Reading a Nanobody Interface on TusB, One Edit at a Time

A phenylalanine on a strand of the target gives this site its character: a broad aromatic surface with a nonpolar helix on one side and charged strand residues on the other. The target is TusB from Alteromonas, a subunit of a sulfurtransferase complex that takes part in sulfur transfer for tRNA modification. The binder is a nanobody, a single antibody domain that reaches its target through three loops, CDR1, CDR2 and CDR3.

Target, TusB: MLILITHPHLSSADKSLLSATIKQSTFVAVVCIGDGVYAPMLNHALFEALLTSTTGNIELCALKDDMATRGANSVQGIKPISNQDFAVLSSAHQQWVTL
Binder, starting design: QVQLVESGGGLVQTGDSLRLSCAASGRTSTIMAEGWFRQAPGKERELVAAISLSDGETYYADFAKGRFTISRDNAKNMLYLRMSSLKPEDTAVYYCAASIFIEIRKSAENYRYWGQGTQVTVSS

Folding the sequences together gives this model.
Amino acid sequence: MLILITHPHLSSADKSLLSATIKQSTFVAVVCIGDGVYAPMLNHALFEALLTSTTGNIELCALKDDMATRGANSVQGIKPISNQDFAVLSSAHQQWVTL
Amino acid sequence: QVQLVESGGGLVQTGDSLRLSCAASGRTSTIMAEGWFRQAPGKERELVAAISLSDGETYYADFAKGRFTISRDNAKNMLYLRMSSLKPEDTAVYYCAASIFIEIRKSAENYRYWGQGTQVTVSS
């Protein structure tokens, strides 16, 4: 499952969908793109809970070019990735959700 | 949709060297990392070594550091584990595994594709 985060703030509905999707999936990649690269810093408690989750296989990523153009800082546990890495992740997962 | 096949296992003596090989086929362009795991009788699978296909970063378990070397031939889609200074406690079934996660993972549950394994037996 590929979960795209495109907005800096997550609604309670977004958080519920994220939780449900993770529970139903064996392998999950969460990728912050565009303005979503601010989301790890602005929703720190949520992203910490995802990093420590025992209910699924989760990887947390952000596009490094989008971080650089916005001056968004690195967050521990969130891997900066290239556009090529994102293309490979997109091909490796058959289902997507955009938040 | 990725097949992994190990070879090169066998019976060796303490202090010997051995090279394991793993051939990958199928939709290998979706793989982001590869690793070697081992499982001794009555024990859980444990990571031996892993390599990132993104940047070539490697990881070794403590027992493997200085004795084992993971490497890859990208043109042939071949993964290798060169094992030296082998000990009886290295006796196990060795598995090739592949991950769709960019970060190297240390737990077997995080690897999507698995080979059938090759036996390595180290006698005293």

Residues are numbered sequentially along each chain as shown, not by an antibody scheme. The phenylalanine is the target's Phe27. In the starting model, the binder's Ile100, Phe101 and Arg112, all in CDR3, lie against it. Further along CDR3, Ile102 nestles among Lys79, Ile81, Asp85 and Leu89 of the target, Glu103 pairs with Lys79, and Arg105 pairs with Glu59. CDR1 meets the target's helix through Thr30 and Met32, and CDR2 adds a hydrogen bond from Ser54 to Asp85.

Everything here, structures and outcomes alike, is computed from predicted models and judged at the interface; nothing is measured. Each trial is compared with the parent, meaning the best design so far. An edit that ranks better becomes part of the next parent; any other is dropped.

1. What happens with leucine in place of Glu103, the CDR3 residue paired with the target's Lys79?
Result: the edit ranks worse, and the parent stays. Glu103 has a salt bridge with Lys79 and a backbone hydrogen bond to Glu59. The model finds no dependable placement for Leu103. A likely reason is that leucine has no charge to offer the lysine.

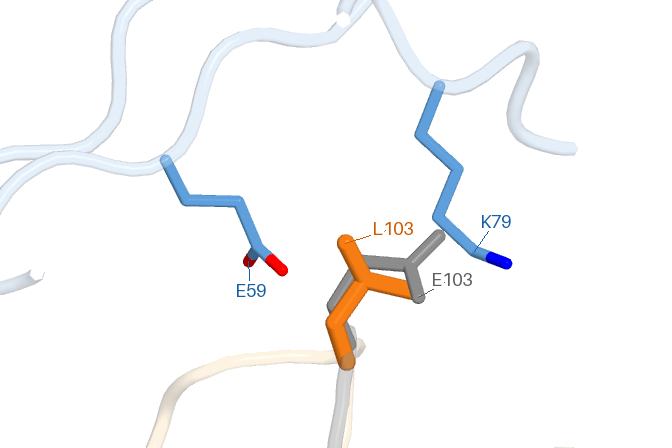
Leucine in place of Glu103, with the old side chain in gray, the new one in orange and the target's Glu59 and Lys79 in blue. Each close-up shows one of several predicted models, with close polar atoms joined by dashes; the text counts only contacts that most of the models share.

2. Can a smaller nonpolar residue do the work of Phe101? The edit is valine in place of Phe101, in the middle of CDR3.
Result: the modelled interface deteriorates by a large margin, so the parent is unchanged. Phe101 covers the target's Phe27, Asn57, Ile58 and Glu59, while Val101 has no reliably modelled position. Valine is probably too small, and lacks the aromatic ring, to cover the same surface.

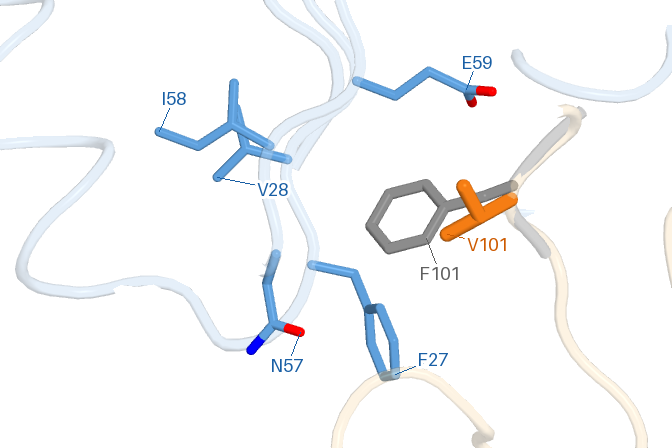
Valine in place of Phe101, with the target's Phe27, Val28, Asn57, Ile58 and Glu59.

3. Glu109 sits late in CDR3, at the margin of the contact. What does leucine in place of Glu109 do?
Result: it is inferior by the score, and is not carried forward. Glu109 only grazes the target's Phe27 and Asn57, whereas Leu109 gains a backbone hydrogen bond to Asn57. On contacts alone this looks like a gain, so they don't explain the loss.

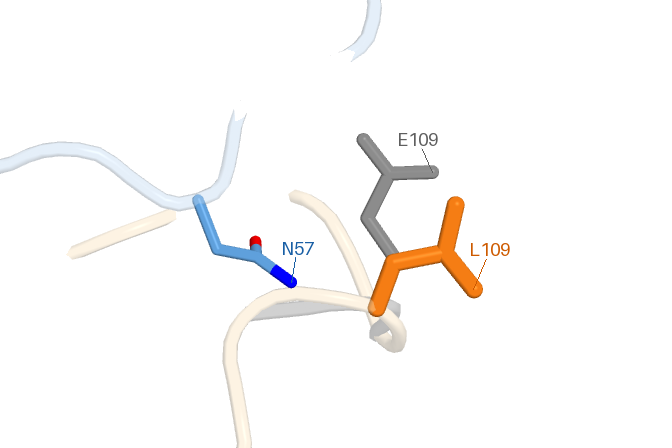
Leucine in place of Glu109, with the target's Asn57.

4. Does a rigid residue matter where the loop doesn't touch the target? The edit is proline in place of Ala108, in CDR3.
Result: the score hardly moves, and the parent is kept. Neither Ala108 nor Pro108 has a lasting contact with the target. Nearby, Phe101 no longer reaches the target's Ile58, a small change that fits the flat outcome.

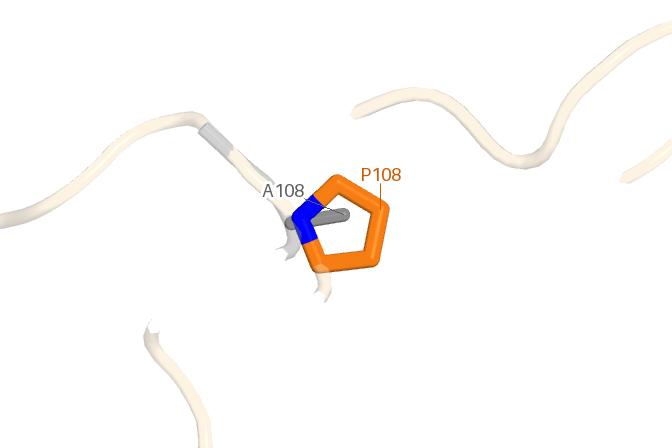
Proline in place of Ala108, with no target residue close enough to be drawn.

5. Two neighbors at the center of CDR3 change together: tyrosine in place of Phe101 and asparagine in place of Ile102. Does the pair hold the site?
Result: the double edit is far less likely to bind, by the model, and the parent remains. Phe101 had covered Phe27, Asn57, Ile58 and Glu59 of the target; Ile102 had touched Lys79, Ile81, Asp85 and Leu89, with a backbone hydrogen bond to Glu59. Neither replacement settles into a trustworthy position. Both add polarity to largely nonpolar side chain contacts, which may be the cause, but the trial can't divide the blame.

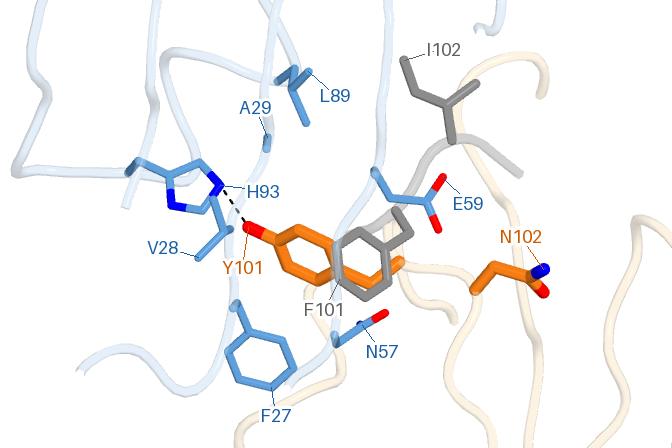
Tyrosine in place of Phe101 and asparagine in place of Ile102, with the target's Phe27, Val28, Ala29, Asn57, Glu59, Leu89 and His93.

6. What if the nonpolar residue beside Phe27 becomes a long, charged one? The edit is arginine in place of Ile100, in CDR3.
Result: it ranks far worse, leaving the parent as it was. Ile100 rests on the target's Phe27 and Ala92, and the model can't place Arg100 with any assurance. A positive charge is probably a poor fit for that nonpolar pair.

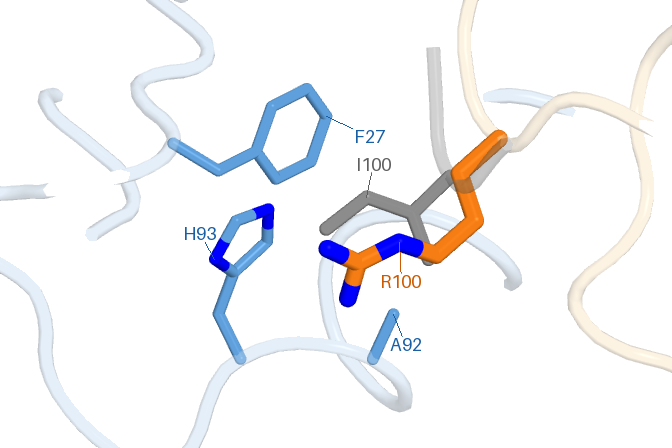
Arginine in place of Ile100, with the target's Phe27, Ala92 and His93.

7. Would a different ring serve at position 101? The edit is histidine in place of Phe101.
Result: the modelled interface deteriorates plainly, though less than with valine, and the edit is dropped. The contacts of Phe101 with Phe27, Asn57, Ile58 and Glu59 have no dependable counterpart for His101. Histidine is aromatic but smaller and more polar, which may be why it can't stand in.

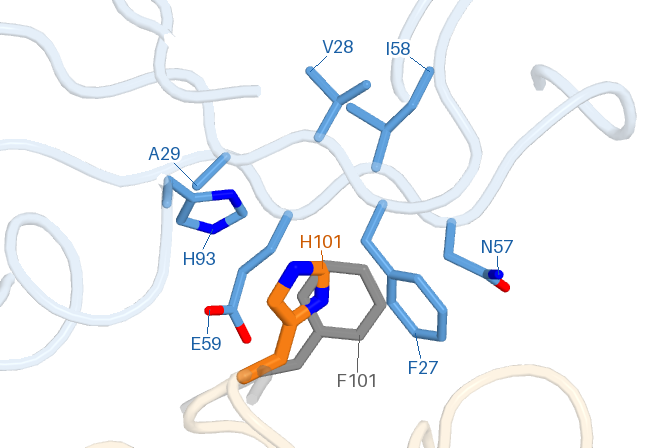
Histidine in place of Phe101, with the target's Phe27, Val28, Ala29, Asn57, Ile58, Glu59 and His93.

8. Thr30, in CDR1, lies against the target's Ser91 and Ala92. What does a large aromatic do there, with phenylalanine in place of Thr30?
Result: the edit is far inferior by the score; the parent stands. The modest contact of Thr30 gives way to a Phe30 whose position the model leaves unsettled. The new side chain may simply be too large for this spot.

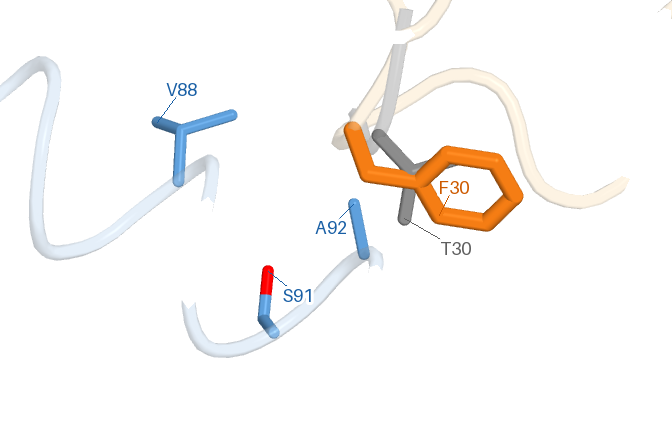
Phenylalanine in place of Thr30, with the target's Val88, Ser91 and Ala92.

9. Arg105, in CDR3, has a salt bridge with the target's Glu59 and a hydrogen bond to the backbone of Ile58. Can tryptophan in place of Arg105 make up for them?
Result: no, it ranks far worse, and the parent holds. No confident position emerges for Trp105. The likely cost is the charge, since tryptophan can't form a salt bridge with Glu59.

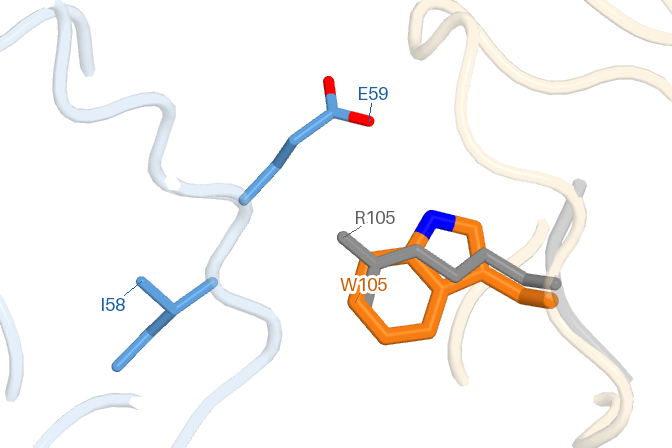
Tryptophan in place of Arg105, laid onto the earlier design's pose, with the target's Ile58 and Glu59.

10. Arg112, near the end of CDR3, lies against the target's Phe27. Does lysine in place of Arg112, with the same charge on a different side chain, change anything?
Result: the modelled interface improves, and Lys112 joins the parent. The listed contact is the same before and after, with Phe27. The edit keeps the positive charge, but the contacts don't show why lysine is superior to arginine.

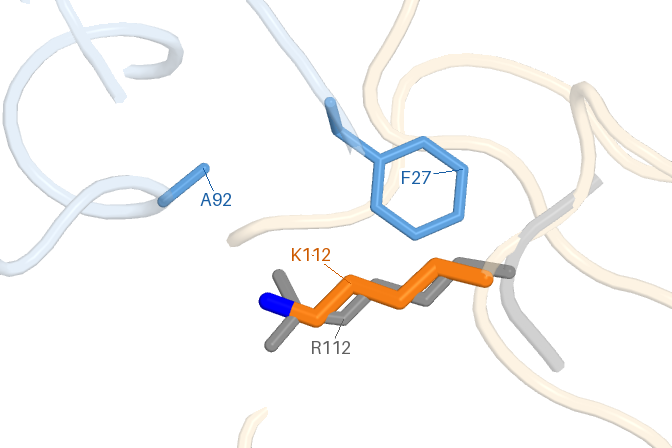
Lysine in place of Arg112, with the target's Phe27 and Ala92.

11. If position 112 touches a phenylalanine, would a nonpolar residue suit it? The edit is isoleucine in place of Lys112.
Result: the design becomes far less likely to bind, by the model, so Lys112 stays. Lysine's contact with Phe27 is not reliably replaced by Ile112. The lost positive charge may matter here, although no charged partner on the target is seen.

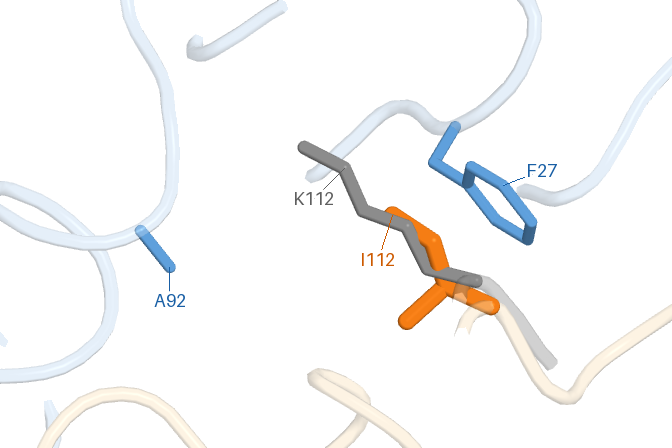
Isoleucine in place of Lys112, with the target's Phe27 and Ala92.

12. Two loops are edited at once: lysine in place of Thr30 in CDR1, and aspartate in place of Ile102 in CDR3. Does the interface accept both charges?
Result: the pair ranks far worse and goes no further. Thr30 had touched Ser91 and Ala92; Ile102 had met Lys79, Ile81, Asp85 and Leu89, with a backbone hydrogen bond to Glu59. Neither new residue is placed with confidence. Aspartate would bring a negative charge near the target's Asp85 and Glu59, a plausible problem, but the two edits are not separated.

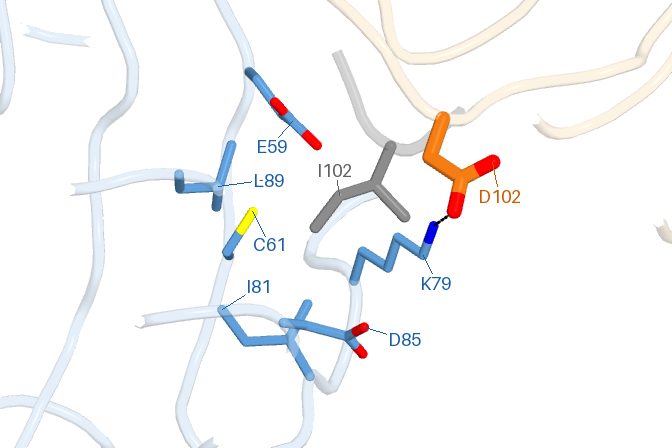
Aspartate in place of Ile102, with the target's Glu59, Cys61, Lys79, Ile81, Asp85 and Leu89.

13. Met32, in CDR1, touches Asp85 and Val88 on the target's helix. What does isoleucine in place of Met32 do?
Result: it is superior by the score and becomes part of the parent. Ile32 meets Val88, Leu89 and Ala92, a fully nonpolar set, which probably suits its side chain. Elsewhere, Ile100 and Phe101 gain contacts with His93, and Ile100 adds a backbone hydrogen bond to it. There are losses too: Arg27's hydrogen bond to the backbone of Ser91, and Phe101's contact with Ile58.

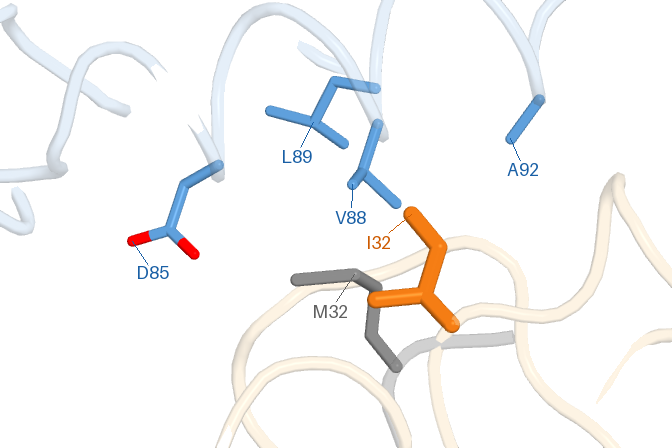
Isoleucine in place of Met32, with the target's Asp85, Val88, Leu89 and Ala92.

14. Both edits here flank Phe27: asparagine in place of Ile100 and phenylalanine in place of Lys112. Is the new pair as good?
Result: the modelled interface deteriorates greatly, and the parent is retained. Asn100 keeps Phe27 but loses Ala92 and His93, including the backbone hydrogen bond to His93. Phe112 still touches Phe27. Ser54 gains a backbone hydrogen bond to Gln84, while the binder's Asp55 comes close to the target's Asp85, like charge to like. Lost nonpolar contact at 100 and lost charge at 112 are both possible causes.

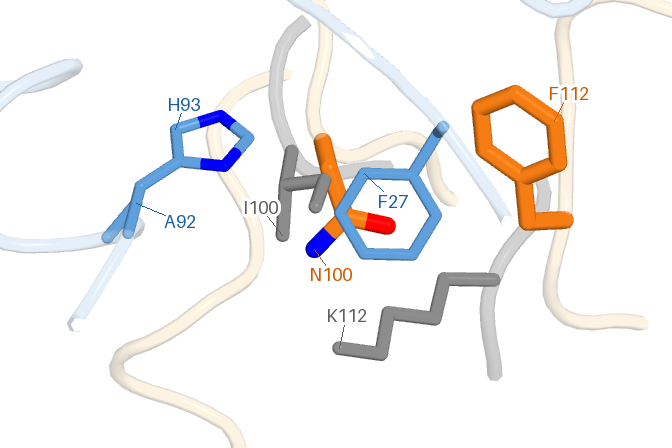
Asparagine in place of Ile100 and phenylalanine in place of Lys112, with the target's Phe27, Ala92 and His93.

15. How does the site take a gentler change at 100? Leucine in place of Ile100 comes with histidine in place of Glu109.
Result: the ranking is practically level, so the parent does not change. Leu100 keeps His93 and the backbone hydrogen bond to it, but gives up Phe27 and Ala92. His109 gains a backbone hydrogen bond to Asn57, and Ser54 gains one to Gln84, while Phe101 leaves His93. Gains and losses may roughly cancel.

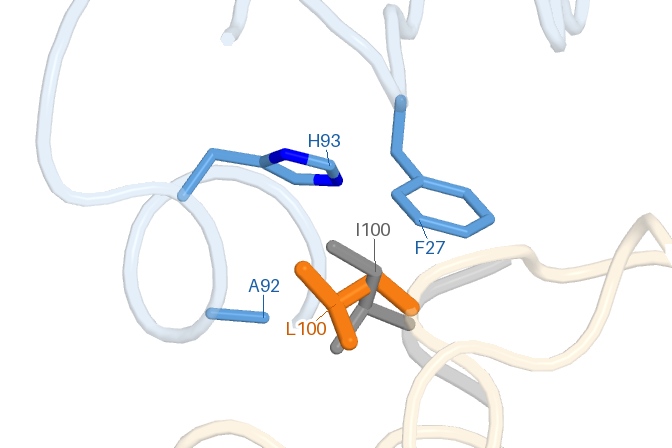
Leucine in place of Ile100, with the target's Phe27, Ala92 and His93.

16. Does another nonpolar side chain fare differently at 112? The edit is leucine in place of Lys112.
Result: it ranks far worse, and Lys112 stays in the parent. Leu112 still lies against Phe27, just as lysine does, so that contact alone is not what counts. Loss of the positive charge again fits, as an inference.

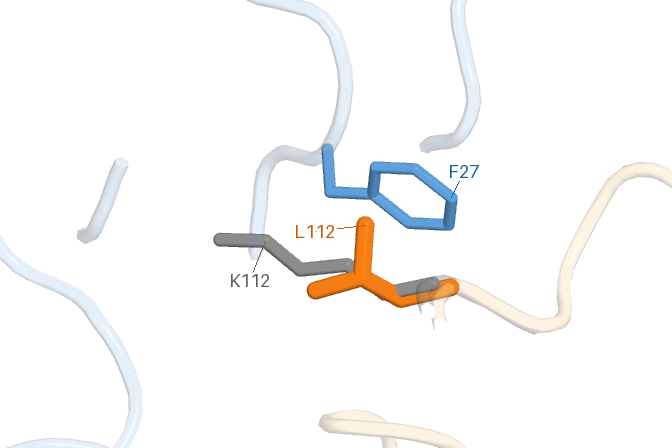
Leucine in place of Lys112, with the target's Phe27.

17. Methionine in place of Glu34, in CDR1, is joined by asparagine in place of Ser54, in CDR2. What does the pair bring?
Result: the design is more likely to bind, by the model, and both edits enter the parent. Residue 34 has no steady target contact before or after. Ser54 had only brushed Gln84 and Asp85; Asn54 hydrogen-bonds to both and touches Val88. Asparagine's polar amide suits those partners, but the share owed to Met34 is unknown.

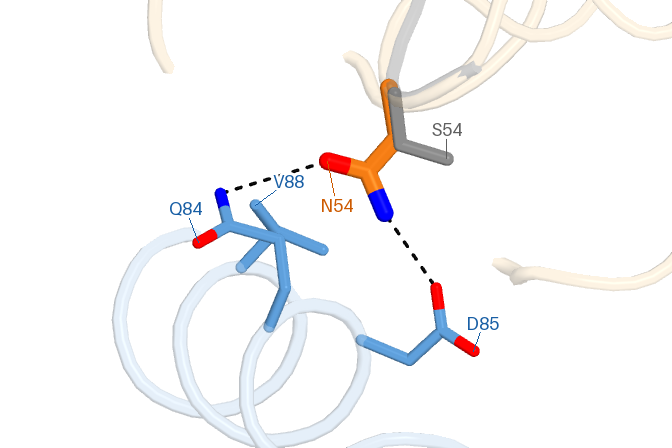
Asparagine in place of Ser54, with the target's Gln84, Asp85 and Val88.

18. Is the exact shape of the residue at 32 important? Leucine in place of Ile32 is tried with proline in place of Ala108.
Result: the pair is inferior by the score, and the parent is unchanged. Leu32 keeps Val88 and Leu89 but loses Ala92; Pro108 again has no steady contact. Asn54 leaves Val88, Ile100 loses its backbone hydrogen bond to His93, and Glu103 moves near Glu59, a like charge. Pro108 alone was neutral in an earlier parent, so leucine is the likelier cause, though this isn't isolated.

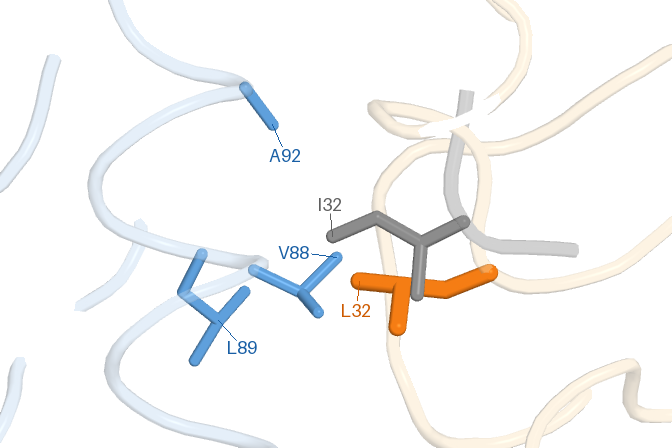
Leucine in place of Ile32, with the target's Val88, Leu89 and Ala92.

19. Would a medium-sized nonpolar residue suit position 30? The edit is isoleucine in place of Thr30.
Result: the two designs rank about equal, and threonine is kept. Thr30 only skims Ser91 and Ala92, while Ile30 settles on Ala92. That firmer nonpolar contact brings no clear predicted benefit.

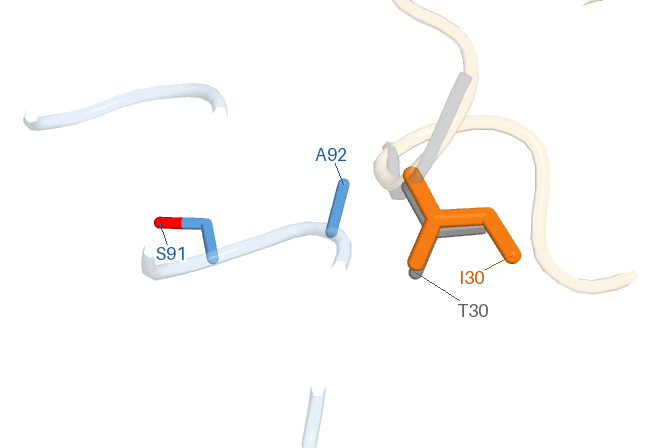
Isoleucine in place of Thr30, with the target's Ser91 and Ala92.

The best design is therefore the parent formed in trial 17. It carries Ile32, Met34, Asn54 and Lys112, and ranks far better than the start, though its predicted interface is only moderately confident.

Final design: QVQLVESGGGLVQTGDSLRLSCAASGRTSTIIAMGWFRQAPGKERELVAAISLNDGETYYADFAKGRFTISRDNAKNMLYLRMSSLKPEDTAVYYCAASIFIEIRKSAENYKYWGQGTQVTVSS

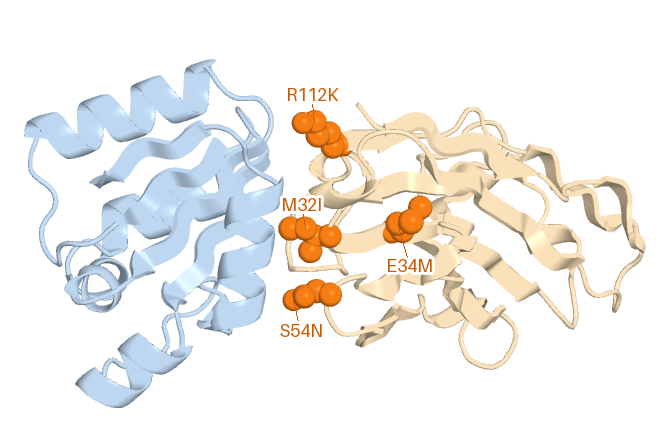
The whole final complex, with the target in pale blue, the binder in pale orange and the side chains that differ from the start as orange spheres.

What does this target want from a binder? The predictions favor a nonpolar, aromatic center in CDR3. Phe101 lies across Phe27 and its neighbors, and valine and histidine both rank worse there. Position 100 favors a nonpolar residue: arginine is far worse, while leucine is tolerated alongside His109. Ile102 appears best left nonpolar, though its polar replacements were tried only in pairs.

Around that center, charge should match charge. Glu103 suits Lys79. Arg105 suits Glu59 in the starting model, but that bridge is not among the final design's listed contacts, so the lesson is less secure. Lysine is favored at 112, where isoleucine and leucine are far worse despite the nearby Phe27.

On the helix, Ile32 fits Val88, Leu89 and Ala92, and Asn54 offers hydrogen bonds to Gln84 and Asp85, with its benefit still shared with Met34. Position 30 accepts threonine or isoleucine but not phenylalanine. Things to avoid, by these predictions, are a shrunken residue at 101, a positive charge at 100, and loss of the charged side chains at 103 and 112. Leucine at 109 is also disfavored, for reasons the contacts leave open.